Scientist: The binder covers a mostly helical surface of Cryptochrome DASH from Gammaproteobacteria, where aromatic and aliphatic side chains lie among charged groups and loops.

The target is: MEFNTACLGLGAVDADSDPSQRLIGGEAAARAHAESYFSGELPLTYKLVRNELDGWDNSSKFSAWLNSGCFSVRRLVDLLNEFELRCERNESTYWLYIELLWREYFQWLALKIGKKLFLKNGNAAFQISGRFDAGAFSAWCRGETEYPLVNACMKQLSATGYLSNRGRQIAASCLINELEGDWRYGAAWFESQLIDYDVAANWGNWQYLAGVGADPRGGRHFNLAKQTEIYDADGRYRSRWLD

The starting design, a 77-residue minibinder, is: QKEPRFKVKIVRIPANQFEEELEFIAQNLEALDKMSDDQAREVFREMQYARSRALSDDDDDDDDDYIKFLEITPVEN

In silico complex, binder last:
């Protein structure tokens, strides 16, 4: 079973060089956002756009309010059910529901496994070899590695606080596998940068990519050249962030 | 056999102060390595609470020169 995306991410705007774009906190803002999102057709296309590296409207943007407790997962499921009855149920509305279930799963898992959530070896019986190298880690954080797609991801993250679920996986795989780093430094860096940070989902997903998650399967090593061919074939994403 | 408690708070670190950010990360990881299961569960809840509070703060961070970071420290007697 794959834990590629565990939360509904916050999107960066197309004018993500515009620092004024941000989410407004509070229960009233969460309700207004929910009404707006479910009043249109965005829930019907979520699956089609969820893995694109760019695009503000590609994200449902609920994770910040869910994380703050201003908006309950149960209430969001009710709104999704109401939308499906009023409009339509399709693969996209189903994926929104599945991602909410994954978010709840990670919360439960974090409490169940206790300190293993934070240990370098996590839930694994084997010693993993990642080590801290300040130069390599600094390069990764600043988007100054040998891997242009990763660099674009990390620069977008630093400039906007947003990174798509696909971009998070690409960047994390690079730190763990190409740079042979300690995954926990990456998890901590994401904590400092992401506007939609969720403790359980962040550490759980990093554990999965590092091969130390609660599921005994091995880690995931992304082929960075293939990811570039699939998600940035025309180079537009890299061109946008690498200047 | 005394089991220290940990507190979690938000700190602001100037952007591009990588060595300071690294020290906070290293300090946090060292603290996490030393926790029992119950301490880790409590710190996990404290991290969620600290992050939730930061997101609902009406004081808009218009200043791009600062990063909000979680700091985990033992509580003194």
């Amino acid at each position: 079973m794959e834990f590629n995306t565990a939360c509904l991410g916050l999107g960066a705007v197309d004018a993500d060089s515009d620092p004024s774009q941000r989410l407004i906190g509070g229960e009233a803002a969460a309700r207004a956002h929910a009404e707006s999102y479910f009043s249109g057709e965005l829930p019907l296309t979520y699956k089609l756009v969820r893995n694109e590296l760019d695009g503000w409207d590609n994200s449902s943007k609920f994770s910040a309010w869910l994380n703050s407790g201003c908006f309950s997962v149960r209430r969001l499921v009710d709104l999704l059910n109401e939308f499906e009855l009023r409009c339509e149920r399709n693969e996209s509305t189903y994926w929104l529901y599945i991602e909410l279930l994954w978010r709840e799963y990670f919360q439960w898992l974090a409490l169940k496994i206790g300190k293993k959530l934070f240990l370098k070896n996590g839930n694994a019986a084997f010693q993993i070899s990642g080590r801290f190298d300040a130069g390599a880690f600094s390069a990764w954080c600043r988007g100054e590695t040998e891997y242009p797609l990763v660099n674009a991801c990390m620069k977008q993250l630093s400039a906007t606080g947003y990174l798509s679920n696909r971009g998070r996986q690409i960047a994390a795989s690079c730190l763990i596998n190409e740079l042979e780093g300690d995954w926990r430094y990456g998890a901590a860096w994401f904590e400092s940068q992401l506007i939609d940070y969720d403790v359980a989902a962040n550490w759980g997903n990093w554990q999965y990519l590092a091969g130390v998650g609660a599921d005994p399967r091995g880690g995931r090593h992304f082929n960075l050249a293939k990811q570039t061919e699939i998600y940035d074939a025309d180079g537009r994403y890299r061109s946008r962030w690498l200047d | 056999q005394k089991e220290p408690r940990f507190k979690v708070k938000i700190v602001r670190i100037p952007a591009n102060q990588f060595e300071e950010e690294l020290e906070f990360i290293a300090q946090n990881l060292e603290a996490l390595d030393k926790m029992s299961d119950d301490q880790a569960r409590e710190v996990f809840r404290e991290m969620q609470y600290a992050r939730s509070r930061a997101l609902s703060d009406d004081d808009d961070d218009d200043d791009d020169d600062y990063i909000k970071f979680l700091e985990i420290t033992p509580v003194e007697n």

Colleague: The structures and outcomes are all computed, and none has been measured. Each round is compared with the template, the best design so far.

Scientist: The first round is A40→M/M47→L, in the binder's second helix. A40 rests against target K115 and F118, and M47 against F118 and V199. What happens?

Colleague: Computed binding goes down sharply, and the binder cannot be placed reliably. Methionine may crowd alanine's space, or branched leucine may fit poorly at 47. Neither is kept.

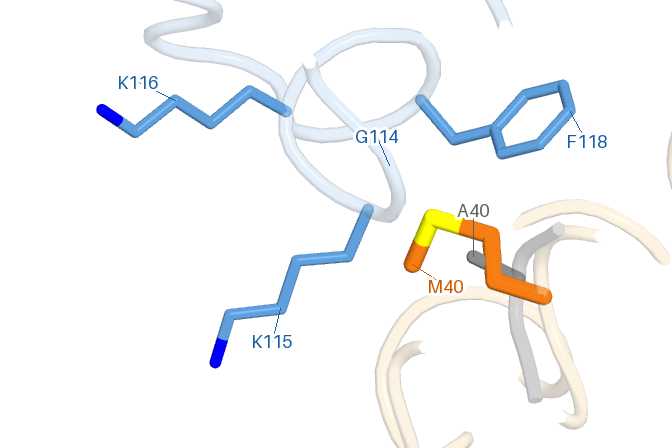
A40→M, overlaid on the template's pose near target K115 and F118, with the old side chain gray, the new one orange and target residues blue. Here and below, any dashes link polar atoms that lie close in one sampled model; only those that persist from model to model count as bonds in the text.

Scientist: What about L32→F/K68→F? L32, in the first helix, meets target F118 and W203, while K68, on a strand, grazes target S192.

Colleague: The predicted effect is positive, and this becomes the template. Both positions keep their partners. A ring at 32 plausibly fits its aromatic neighbors better, though the mutations aren't tested separately.

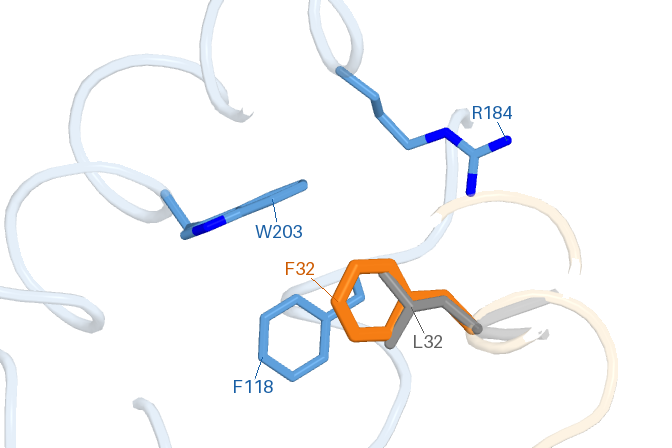
L32→F beside target F118, R184 and W203.

Scientist: And A15→K/D64→R? Both are loop residues with no lasting hold on the target.

Colleague: That is superior by the score, so both carry forward. K15 brushes target S158 and A159, while R64 sits near target R22, a like charge. These contacts don't readily explain the gain.

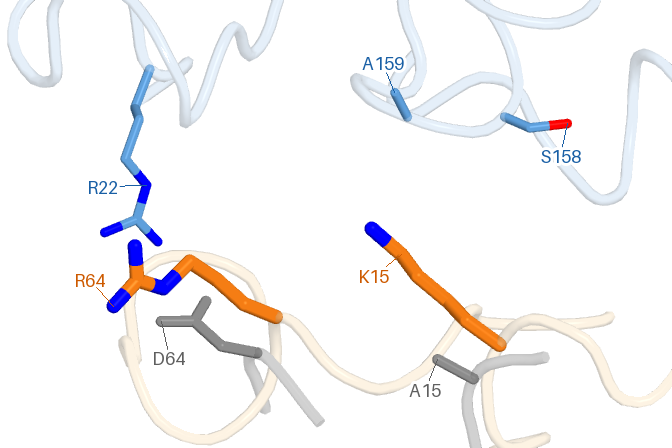
A15→K/D64→R with target R22, S158 and A159.

Scientist: Next is F32→Y/S52→R. F32 lies against target F118 and W203, and S52 touches target S68 and hydrogen-bonds to its backbone.

Colleague: The modelled interaction gets weaker, so the template stays. Y32 keeps both neighbors, and R52 still touches S68 but without the hydrogen bond. That loss, or a hydroxyl in a greasy patch, could be the cost.

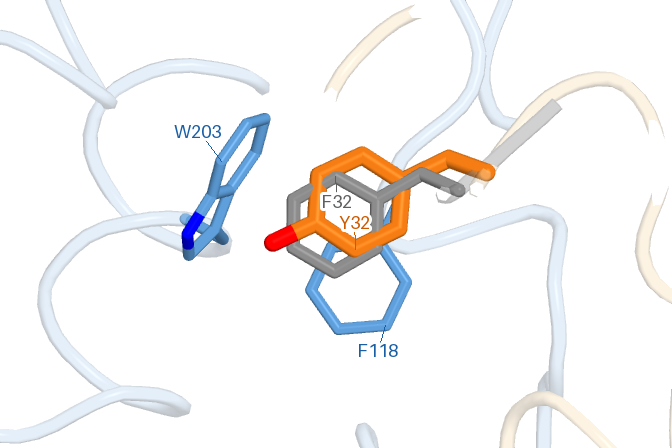
F32→Y next to target F118 and W203.

Scientist: How does F44→W/R45→V fare? F44 nestles among target A110, L111, F118, V199 and A200, and R45 just reaches L111.

Colleague: It is inferior by the score and is dropped. W44 loses A200, V45 makes no lasting contact, and binder Q48 loses its hydrogen bond to target Q107. Tryptophan may be too bulky here, though removing the arginine could also matter.

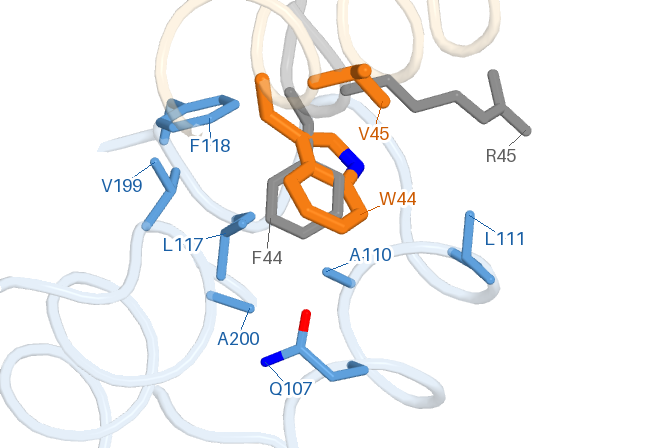
F44→W/R45→V amid target Q107, A110, L111, F118, V199 and A200.

Scientist: Now L22→F/S56→A/D60→L/F69→M. On the target, L22 contacts F132, F137 and Y185, S56 skims G25 and G26, D60 skims R22, and F69 leans on S192.

Colleague: Computed binding goes up, and the template takes all four. F22 lies against target F137, S138, C141 and W189, taking over F137 and S138 from binder F18. A56 forms a backbone-to-backbone hydrogen bond with target G26, L60 has no stable partner, and M69 stays on S192. Better filling around 22 may help, but no single mutation can claim the gain.

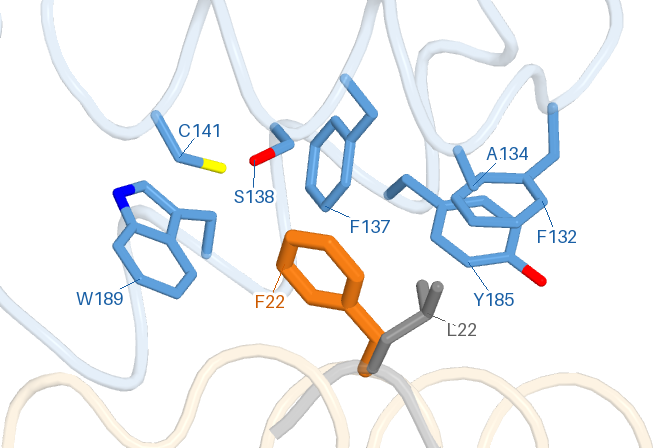
L22→F among target F132, F137, S138, C141, Y185 and W189.

Scientist: What comes of E21→I/A40→S? E21 rests on target W189, and A40 on target K115.

Colleague: The predicted effect is neutral, leaving the template as it is. Both new residues keep those partners. Serine is close to alanine in size, which may be why it is tolerated.

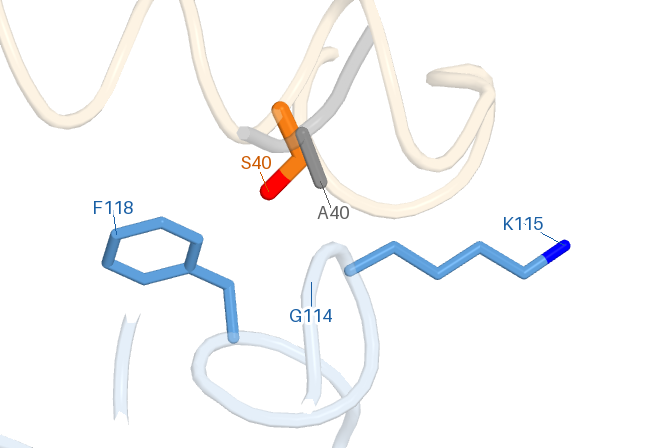
A40→S near target G114, K115 and F118.

Scientist: Take L29→Q/D37→H. L29 sits against target R184 and Y185, while D37 touches target K115 and hydrogen-bonds to its backbone.

Colleague: The modelled interaction gets much weaker, with no trustworthy placement, and the pair is discarded. Glutamine makes a hydrophobic contact polar, and histidine may not reproduce aspartate's hydrogen bond. Either could be responsible.

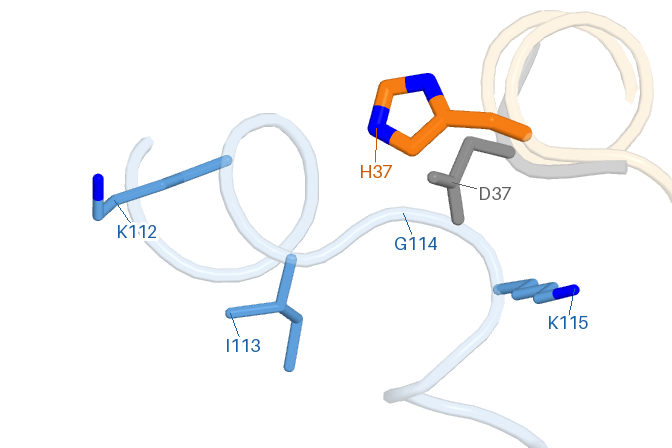
D37→H, superimposed on the template's pose, beside target K112, I113, G114 and K115.

Scientist: And L29→F/A56→V? L29 again starts on target R184 and Y185, and A56 has its backbone bond to target G26.

Colleague: The predicted effect is strongly negative, so neither stays. The binder settles differently: F29 keeps its partners, but V56 loses its hold and binder F22 leaves target C141 and W189. New polar contacts from binder E19 to target S138 and R142 don't compensate. Extra bulk at either site may displace the helices.

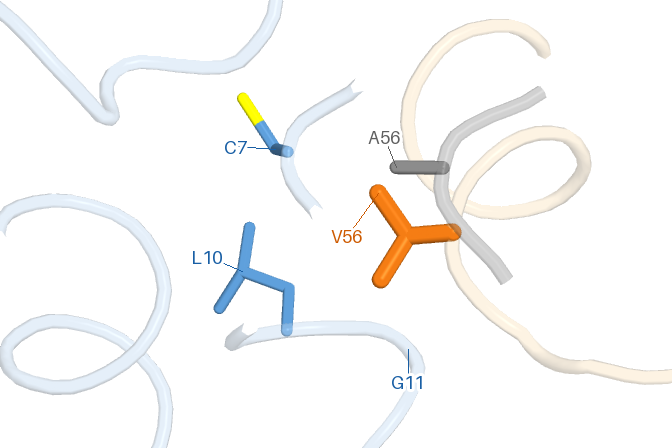
A56→V near target C7, L10 and G11, with the old binder overlaid on the new pose.

Scientist: The next round is R41→G/R51→Q. R41 hydrogen-bonds to the target backbone at L111 and K112 and touches L111 and G114. R51 bonds to the backbone at E191 and L194 and touches E191 and S192.

Colleague: Computed binding holds about level, and the template stands. G41 loses those contacts, but the binder repositions, Q51 hydrogen-bonds to target Y197, and binder K15 and M35 form bonds to target A159 and K115. These may offset the losses.

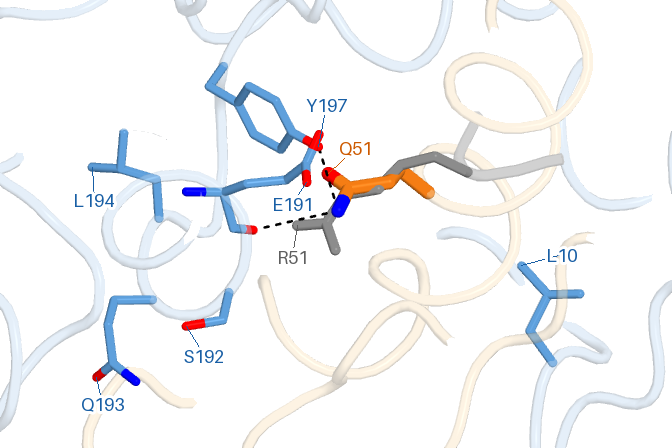
R51→Q with target E191, S192, L194 and Y197.

Scientist: What about F32→E/R51→H? F32 has target F118 and W203, and R51 its backbone bonds to target E191 and L194.

Colleague: That is far inferior by the score and isn't kept. E32 loses W203, and binder F44 loses F118, while H51 bonds to E191 and touches Y197. Since glutamine was tolerated at 51, I suspect the charge in the aromatic patch, though histidine may contribute.

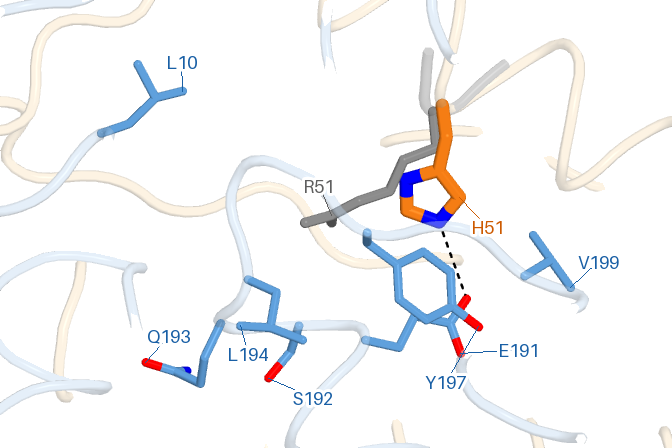
R51→H with target E191, L194, Y197 and V199.

Scientist: Then F22→T/L55→N? F22 covers target F137, S138, C141 and W189, and L55 meets target A64.

Colleague: The modelled interaction is essentially unchanged, as is the template. T22 touches target F132 instead, N55 stays on A64, and binder I25 picks up F137. So a ring at 22 seems dispensable, perhaps because a neighbor can fill in.

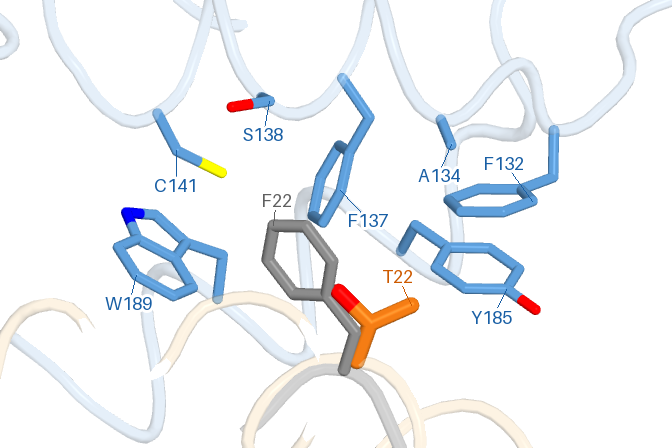
F22→T among target F132, F137, S138, C141 and W189.

Scientist: How about E21→D/L55→H, where E21 touches target W189 and L55 target A64?

Colleague: It ties by the score and isn't adopted. The binder moves, the shorter D21 loses W189, and H55 meets target I195. Binder E20 gains a hydrogen bond to target S138 and a salt bridge to R142, possibly balancing the loss.

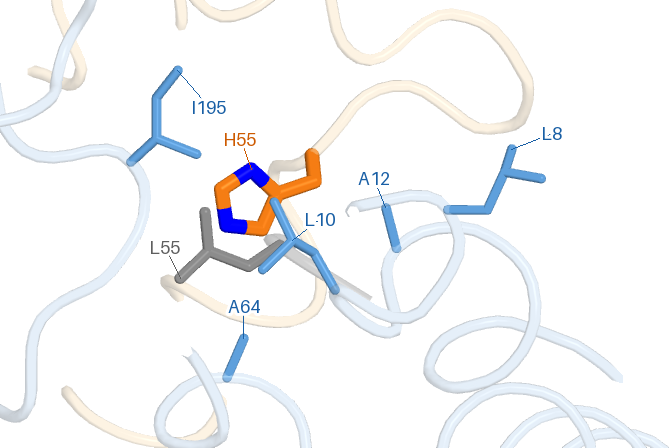
L55→H near target L10, A64 and I195.

Scientist: And F18→Y/D65→N? F18 lies against target C141, R142 and W189, while loop residue D65 has no regular partner.

Colleague: Computed binding hardly moves, so the template remains. Y18 keeps the same neighbors and N65 stays free. This site apparently has room for a hydroxyl.

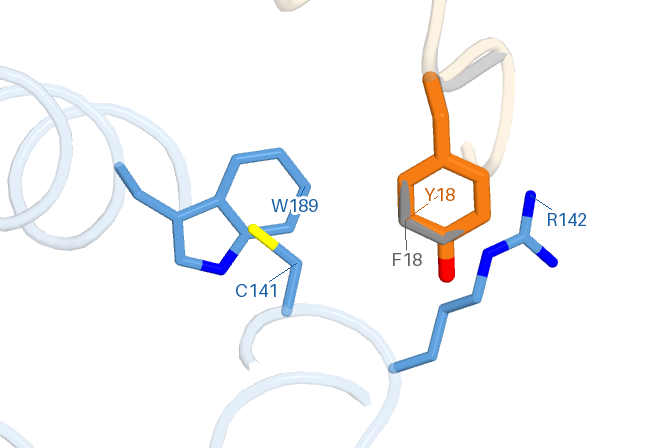
F18→Y against target C141, R142 and W189.

Scientist: What of M35→L/L60→F? Both are in loops, M35 lightly touching target K115 and L60 holding nothing consistently.

Colleague: The predicted effect is negligible, and neither is retained. L35 still only grazes K115 and F60 finds no partner, so these positions probably contribute little.

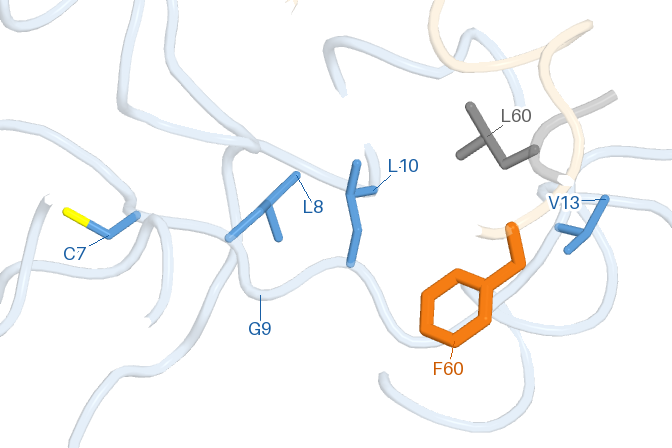
L60→F near target C7, L8, L10 and V13.

Scientist: Which design comes out best?

Colleague: The template from round six, carrying A15→K/L22→F/L32→F/S56→A/D60→L/D64→R/K68→F/F69→M. It is far superior to the start by the score, and its interface is predicted with confidence.

Its sequence is: QKEPRFKVKIVRIPKNQFEEEFEFIAQNLEAFDKMSDDQAREVFREMQYARSRALADDDLDDDRDYIFMLEITPVEN

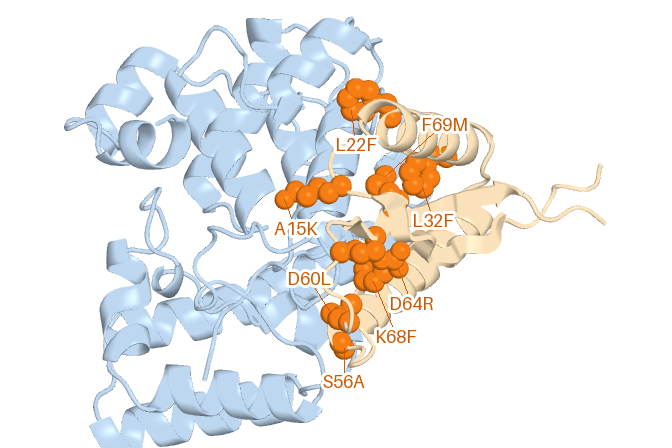
The final complex, with the target pale blue, the binder pale orange and side chains that differ from the start as orange spheres.

Scientist: So what does this target want from a binder?

Colleague: The predictions favor hydrophobic faces on two helices. On the first, that means an aromatic at 18 by target C141 and W189, isoleucine at 25 and leucine at 29 by target Y185, and phenylalanine at 32 by target F118 and W203. On the second, it means a small residue at 40, phenylalanine at 44 among target L111, F118 and V199, and methionine at 47.

Polar contacts surround that core: binder D33 with target R184, D37 with the K115 backbone, and Q48 with Q107. Binder R41 and R51 also grip the target backbone, though they can be replaced together at little predicted cost. Positions 21, 22, 35, 55 and 60 look forgiving.

The predictions disfavor variants with extra bulk at 40, 44 or 56, a hydroxyl or charge at 32, glutamine or phenylalanine at 29, or histidine at 37. Each came with another mutation, so these cautions remain inferences.